Scientist: The surface this nanobody covers spans several strands, a helix and a loop of a UPF0033 domain-containing protein from the Terrabacteria group.

The target is: MVVDADGLLCPEPIVRLAAAIRQARVGQLIEISATDPGMLADAPAWAHVTRHEILGQRSEGERHIFWIRKVHD

The starting nanobody is: EVQLLESGGGLVQPGGSLRLSCAASGRTISGYSMAWFRQAPGKERELVSEISSFGYTNYADSVKGRFTISRDNSKNTLYLQMNSLKPEDTAVYYCNANDYDGGRSSEYWGQGTLVTVSS

Here is the predicted structure of the unmutated complex.
Amino acid sequence: MVVDADGLLCPEPIVRLAAAIRQARVGQLIEISATDPGMLADAPAWAHVTRHEILGQRSEGERHIFWIRKVHD
Amino acid sequence: EVQLLESGGGLVQPGGSLRLSCAASGRTISGYSMAWFRQAPGKERELVSEISSFGYTNYADSVKGRFTISRDNSKNTLYLQMNSLKPEDTAVYYCNANDYDGGRSSEYWGQGTLVTVSS
């Protein structure tokens, strides 16, 4: 599942991520791209609080990509 | 709308190799997460491998080290290189594309290609 949150500011990237997770299958990979530097802290914190698995992240300039696995409903 | 067409299936002996192709039409695949699923007779469809739009890859444990997923955005095509094939790999293999746009998930499936691994 590819989620584009580039150009969005807090809290919109997390809102979009949460909405995407609700539609994902358990076990599904979610890839979210964001340009808000707040996502560097917010995405890992959200994955921790919701108990989904963060698989990795990569930054390409101002773009931050996060890979998250939906692990429960 | 994305249309997906798999090819490259066939009969192969154990230890053999096959390369599956999934040709996409209607839209470019560059913005999609792509996957291969398989379904053996009497079993549930299972994820074999996936590749994200930014190149993150994942494999089912049963195929790690034997199968390689790749994509060629210039040819609008997804591939699965299958090496060291086993009878347990016998299944119909399906190409999958998924996207999340406008608050909605969208998912597209091919019709499948049969892979038979038998001596």
């Amino acid at each position: 599942m590819v989620v584009d949150a580039d150009g969005l500011l807090c809290p919109e990237p997390i809102v979009r991520l949460a909405a995407a997770i609700r539609q994902a299958r358990v076990g599904q990979l979610i890839e979210i791209s964001a340009t808000d530097p707040g996502m560097l802290a917010d995405a890992p914190a959200w994955a921790h609080v919701t108990r989904h698995e963060i698989l990795g992240q990569r930054s390409e300039g101002e773009r931050h990509i996060f890979w998250i696995r939906k692990v429960h409903d | 709308e994305v249309q997906l067409l798999e090819s490259g299936g066939g009969l192969v002996q154990p230890g053999g190799s096959l390369r599956l192709s999934c040709a996409a039409s209607g839209r470019t695949i560059s913005g999609y997460s792509m996957a291969w699923f398989r379904q053996a007779p009497g079993k549930e469809r299972e994820l074999v491998s996936e590749i994200s739009s930014f190149g993150y890859t994942n494999y089912a444990d049963s195929v790690k080290g034997r199968f390689t997923i790749s994509r060629d955005n210039s040819k609008n095509t997804l591939y699965l290189q299958m090496n060291s094939l086993k009878p347990e790999d016998t299944a119909v293999y399906y190409c999958n594309a998924n996207d999340y746009d406008g608050g909605r998930s969208s998912e597209y499936w091919g019709q499948g290609t049969l892979v038979t691994v038998s001596s």

Both are numbered sequentially, without an antibody scheme. What holds them together?

Colleague: The binder's CDR2 lies across the strands, around target L29, E31 and W67, while CDR3 reaches target M1 and the helix at A20 and Q23. All structures and binding changes here are computed, and no measurement confirms them.

Scientist: Each round mutates the current lead, the best binder so far. Does binding get worse or better with Y56F+S105A?

Colleague: Far better, by prediction, so both are kept. In CDR2, F56 rests against target L29, L55 and W67 just as tyrosine does, and that greasy patch may suit a ring without a hydroxyl. In CDR3, A105 keeps the backbone hydrogen bond to target Q23 and adds close contact with it. Either mutation could be responsible.

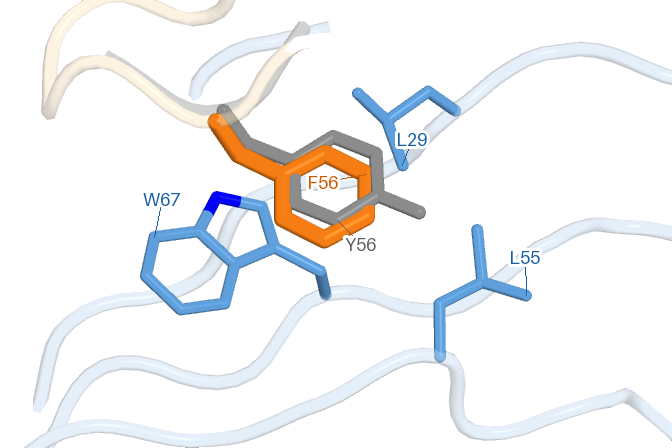
Y56F beside target L29, L55 and W67, with the old side chain gray, the new one orange and target residues blue. In every panel, a dashed line is a polar contact in that particular model; the discussion ignores those that don't recur across predictions.

Scientist: True or false: D99F makes the nanobody a weaker binder.

Colleague: True, it is predicted to be much weaker. Both side chains only graze target M1 and V2. Binder S33 gains contact with M1 while binder S53 loses V2, which hardly explains so large a drop.

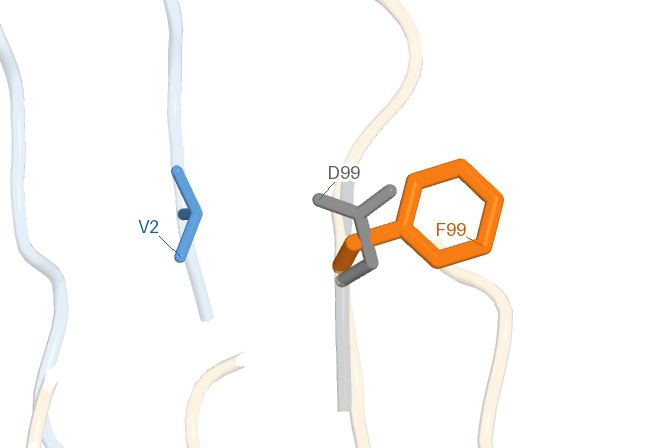
D99F near target V2.

Scientist: If S52T were the only difference from the current lead, would binding stay the same?

Colleague: No, it is expected to increase, and T52 is carried forward. Threonine keeps serine's hydrogen bonds to target E31 and W67 and now nestles against L29 and E31, so its extra methyl probably fills spare room. Binder S33 also gains a hydrogen bond to the target's M1 backbone.

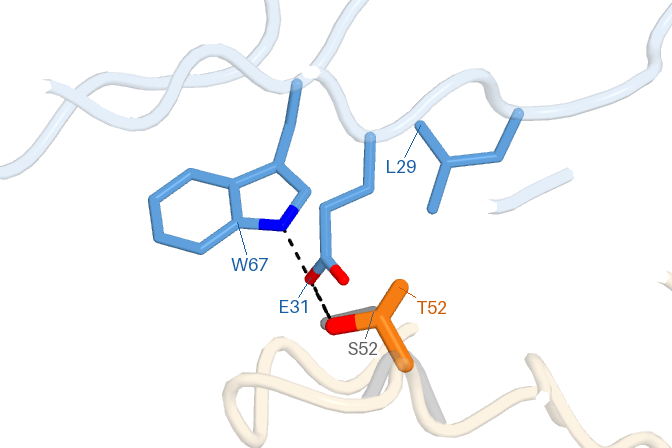
S52T with target L29, E31 and W67.

Scientist: Is G31S, in CDR1, a neutral change?

Colleague: No, it is predicted to be detrimental. Either residue just brushes target V2, but binder Y100 loses its backbone hydrogen bond with V2 and its contact with target A19. A side chain here may disturb how CDR3 sits.

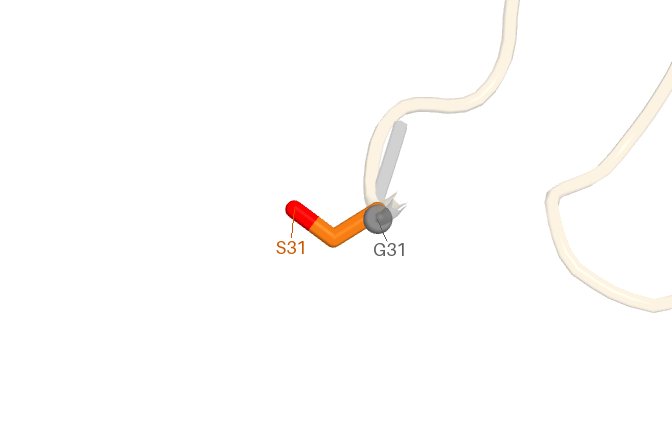
G31S, with no target residue close enough to draw.

Scientist: Assume N58L+D99T is introduced. Is binding predicted to drop?

Colleague: No, it is predicted to rise, and both join the current lead. Binder N58 only skims target R69, whereas leucine settles against target L29 and L55, extending the hydrophobic contact. T99 turns a glancing touch into a hydrogen bond to the target's V2 backbone, though binder S33 loses its bond to M1. The credit can't be divided.

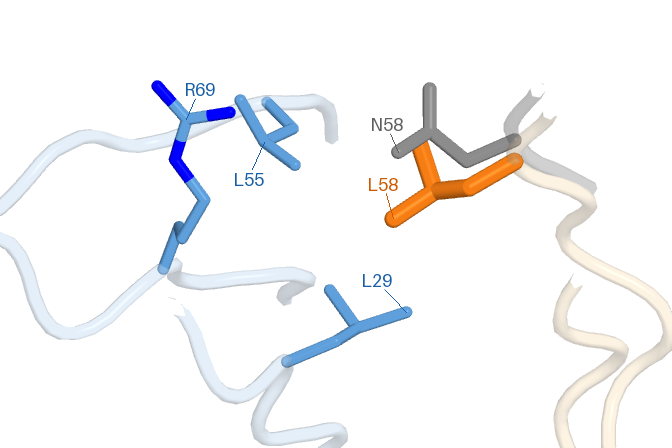
N58L with target L29, L55 and R69.

Scientist: Does G31A+T52H reduce affinity?

Colleague: Yes, modelled affinity falls sharply. A31 still only brushes target V2. H52 stays against target L29 and E31 but lacks threonine's hydrogen bonds to E31 and W67, perhaps because the ring is too bulky to reach the same geometry. Binder N98, T99 and Y100 also lose their bonds to the backbone of target M1 and V2, although binder S33 regains one.

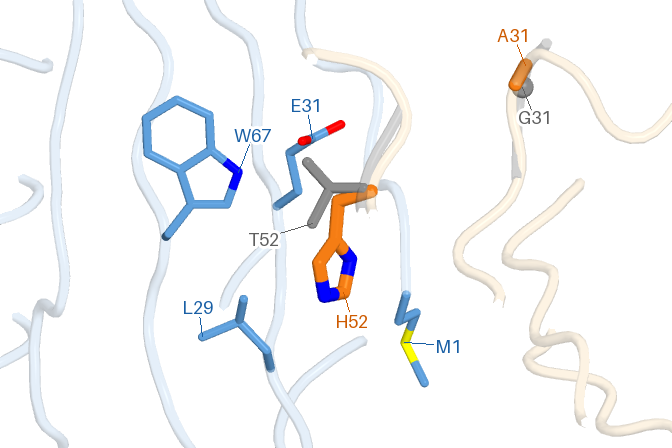
G31A+T52H with target M1, L29, E31 and W67.

Scientist: Is binding worse or better with F56Y+T99Q?

Colleague: Worse, the predictions say. Y56 meets the same target L29, L55 and W67, but brings a hydroxyl back to that nonpolar patch. The longer Q99 gives up threonine's hydrogen bond to target V2. Either could contribute.

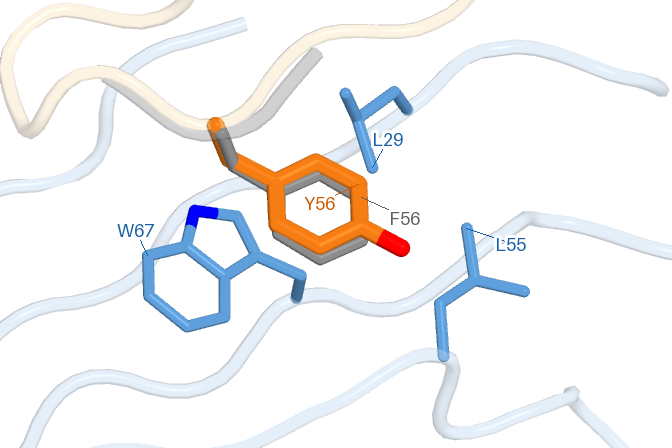
F56Y against target L29, L55 and W67.

Scientist: True or false: F54E+F56L weakens binding.

Colleague: True, it is computed to be weaker. Binder F54 lies against target E31, S33, R63 and I65. Glutamate forms salt bridges with target R58 and R63, but loses contact with S33 and sits near the like charges of E31 and E60. L56 reaches only target W67. Binder T52 and S53 also lose hydrogen bonds to W67 and E31, respectively.

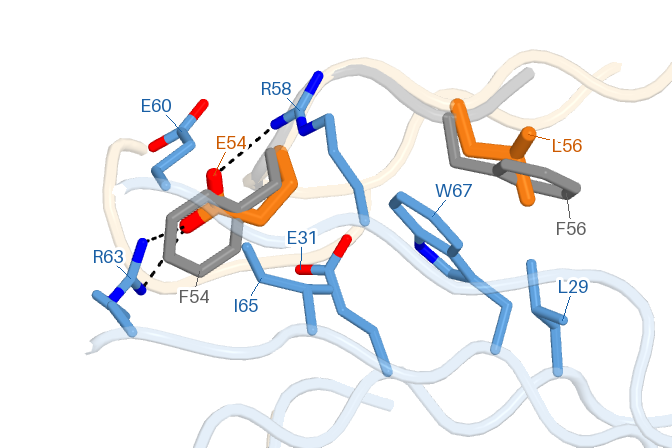
F54E+F56L among target L29, E31, R58, E60, R63, I65 and W67.

Scientist: With G31V+G103T as the only difference, would binding hold steady?

Colleague: No, it is expected to fall steeply. V31 still just grazes target V2, and T103 keeps the backbone hydrogen bond to target Q23. Binder S53 loses a hydrogen bond to target E31, which explains little. Glycine permits backbone shapes that branched residues resist, so loop strain is possible.

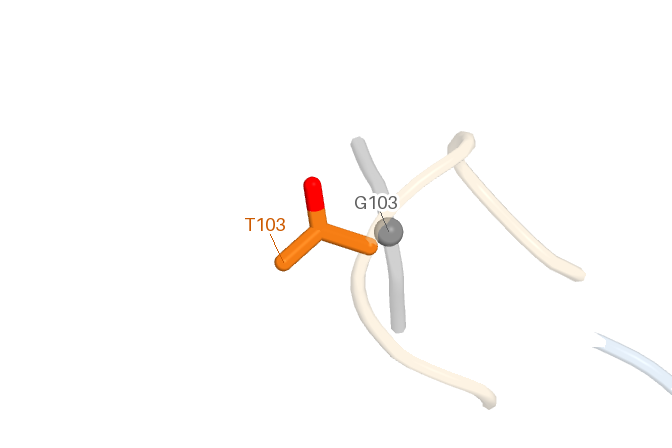
G103T, with no target residue near enough to show.

Scientist: Is F56L neutral on its own?

Colleague: No, the prediction is unfavorable. Leucine keeps target W67 but lets go of L29 and L55. Being hydrophobic seems insufficient here, and spanning the patch probably takes a broad ring.

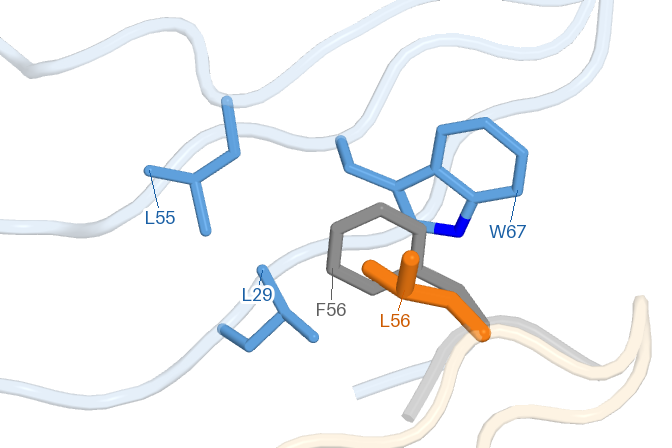
F56L beside target L29, L55 and W67.

Scientist: Suppose N98Q is introduced. Is binding expected to drop?

Colleague: Yes, a large drop is predicted. Glutamine keeps the hydrogen bond to the target's M1 backbone and adds one to target Q28, and binder S33 bonds to M1 too. Yet binder T99 loses its bond to target V2. The longer side chain may push CDR3 out of position despite those gains.

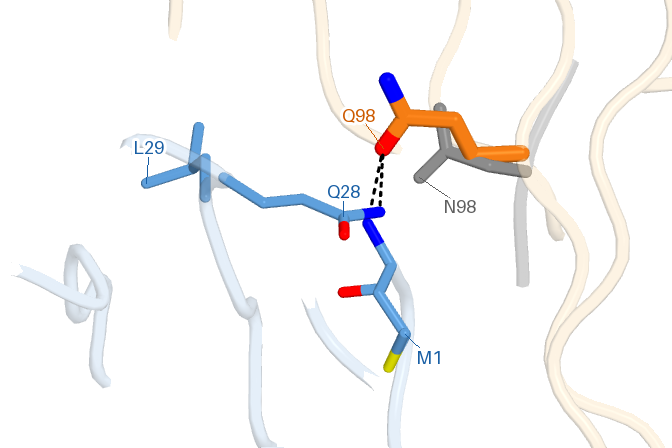
N98Q with target M1, Q28 and L29.

Scientist: Does R104Y lower affinity?

Colleague: No, predicted affinity is about level, so the current lead stays. Arginine and tyrosine alike make only fleeting contact with target Q23, which probably leaves little to gain or lose.

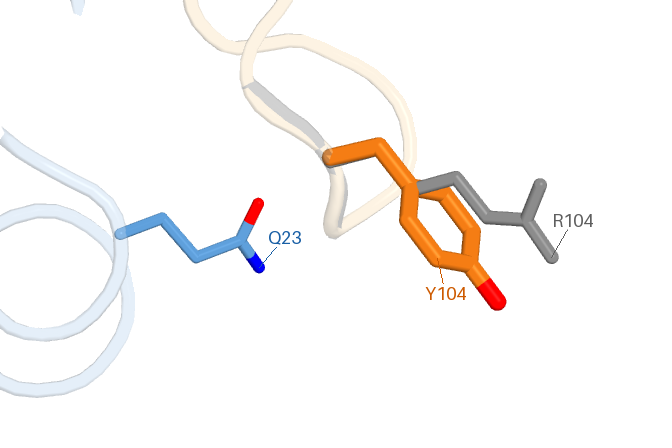
R104Y near target Q23.

Scientist: Does T52V make binding worse or better?

Colleague: Far worse, by prediction. Valine has threonine's shape and touches target V2 as well as L29 and E31, but without a hydroxyl it cannot hydrogen bond to E31 and W67. Binder F54 loses its hold on target S33 and R58, and binder T99 its bond to V2. New backbone bonds to target M1 and L29 evidently don't compensate, so the hydroxyl looks central.

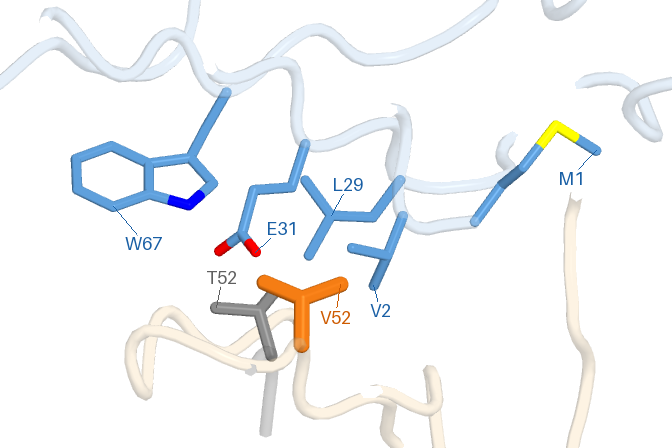
T52V with target M1, V2, L29, E31 and W67.

Scientist: True or false: F54D gives a weaker binder.

Colleague: True, much weaker in the model. Aspartate forms a salt bridge with target R58 and touches I65 and W67, but gives up the ring's contacts with S33 and R63 and puts negative charge beside E31. Binder S53 loses its hydrogen bonds to E31, and binder L58 slips off target L55. Repulsion and lost packing probably outweigh the salt bridge.

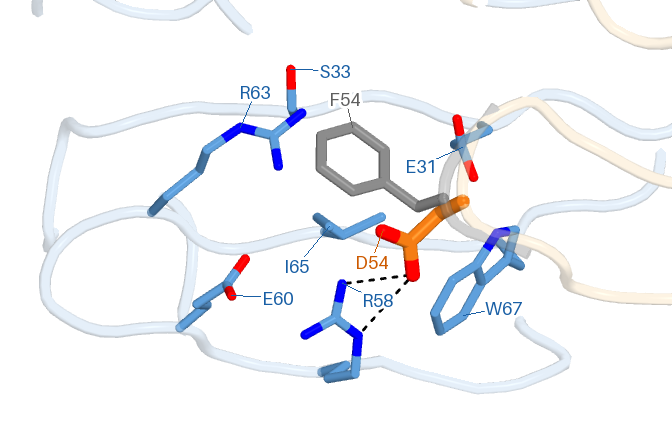
F54D among target E31, S33, R58, E60, R63, I65 and W67.

Scientist: If only T99Y+Y100T changed, would binding remain the same?

Colleague: No, it is predicted to decrease greatly. In the current lead, T99 and Y100 hydrogen bond to the target's V2 backbone, and the Y100 ring lies against target M1, V3, A19 and A20. Threonine would probably cover less of that nonpolar surface, but the new residues can't be placed reliably, so their contacts are unknown.

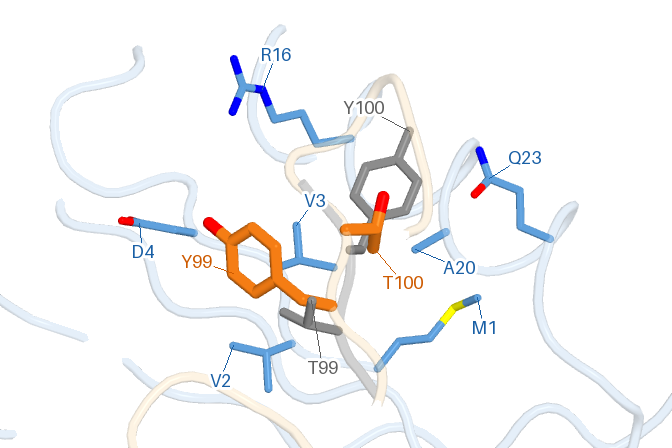
T99Y+Y100T with target M1, V2, V3, D4, R16, A20 and Q23.

Scientist: Is F54M+E107W neutral for binding?

Colleague: No, it is computed to be strongly detrimental. M54 touches target E31, I65 and W67, but loses S33, R63 and the backbone bond to R58. W107 leans on target R25 and Q28, sacrificing glutamate's salt bridge with R25. Among other shifts, binder S53 again loses its bonds to E31. Neither mutation can be singled out.

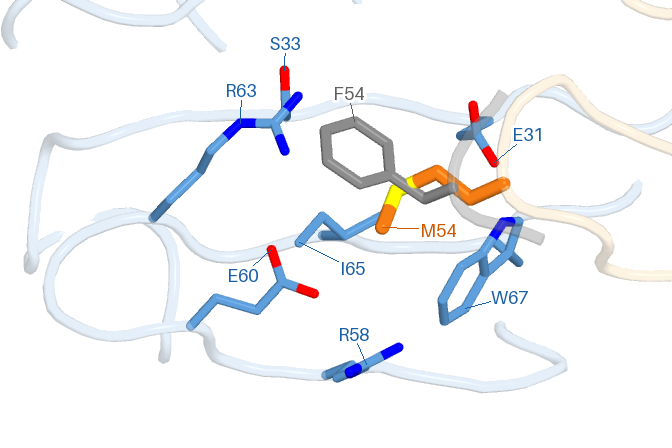
F54M among target E31, S33, R58, E60, R63, I65 and W67.

Scientist: Assume F54Y+L58V goes in. Is binding predicted to fall?

Colleague: No, it is predicted to stay about level, and the current lead stands. Y54 keeps most of phenylalanine's contacts, losing target S33 but adding a hydrogen bond to R63. The shorter V58 keeps target L29 and loses L55. Both may be harmless, or their effects may cancel.

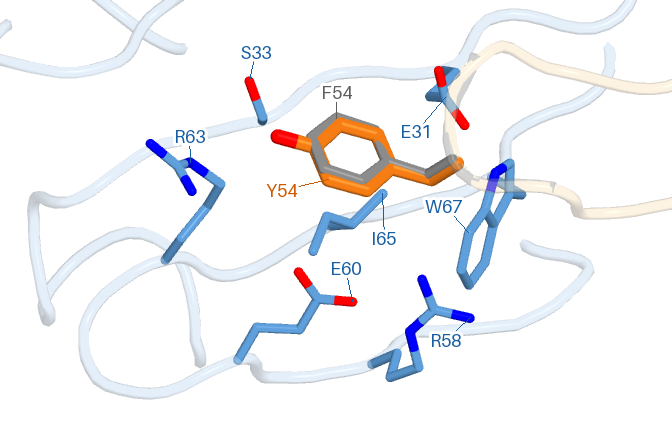
F54Y with target E31, S33, R58, E60, R63, I65 and W67.

Scientist: Does F54H reduce affinity?

Colleague: Yes, expected affinity decreases. Histidine adds a hydrogen bond to target E31 but no longer reaches target S33 or R63, and binder S53 loses its backbone bond to E31. A smaller, more polar ring seems to fill this site less well.

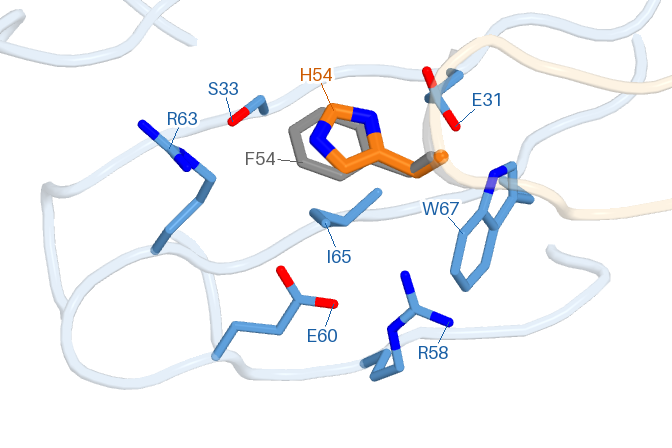
F54H with target E31, S33, R58, E60, R63, I65 and W67.

Scientist: Which design is best overall?

Colleague: The one carrying S52T+Y56F+N58L+D99T+S105A. It is predicted to bind far better than the start, with a confidently modelled interface.

Its sequence is: EVQLLESGGGLVQPGGSLRLSCAASGRTISGYSMAWFRQAPGKERELVSEITSFGFTLYADSVKGRFTISRDNSKNTLYLQMNSLKPEDTAVYYCNANTYDGGRASEYWGQGTLVTVSS

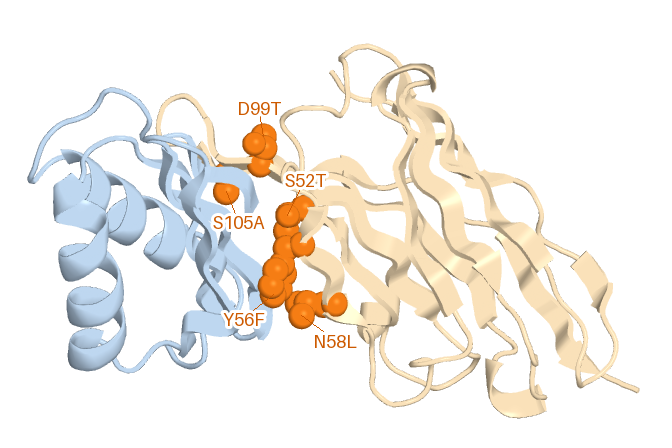
The whole final complex, with the target pale blue, the binder pale orange and side chains that differ from the start as orange spheres.

Scientist: So what does this target want from a binder?

Colleague: In CDR2, the predictions favor threonine at 52, whose hydroxyl joins binder S53 in bonding to target E31, and a large aromatic ring at 54, either phenylalanine or possibly tyrosine. They favor phenylalanine at 56 over the target's L29, L55 and W67 patch, with a hydrophobic residue such as leucine beside it at 58.

In CDR3, they favor compact, polar N98 and T99 along the backbone of target M1 and V2, with Y100 covering the nearby nonpolar surface. The best design also holds target Q23 through G103 and A105, and R25 through E107, though those positions only change in pairs. Binder position 104 looks tolerant.

They disfavor replacing binder G31, losing the hydroxyl at 52, placing acids or smaller residues at 54, shrinking 56, and enlarging 98 or 99. A new hydrogen bond or salt bridge seems a poor trade when it unsettles the existing hold on target E31 or V2.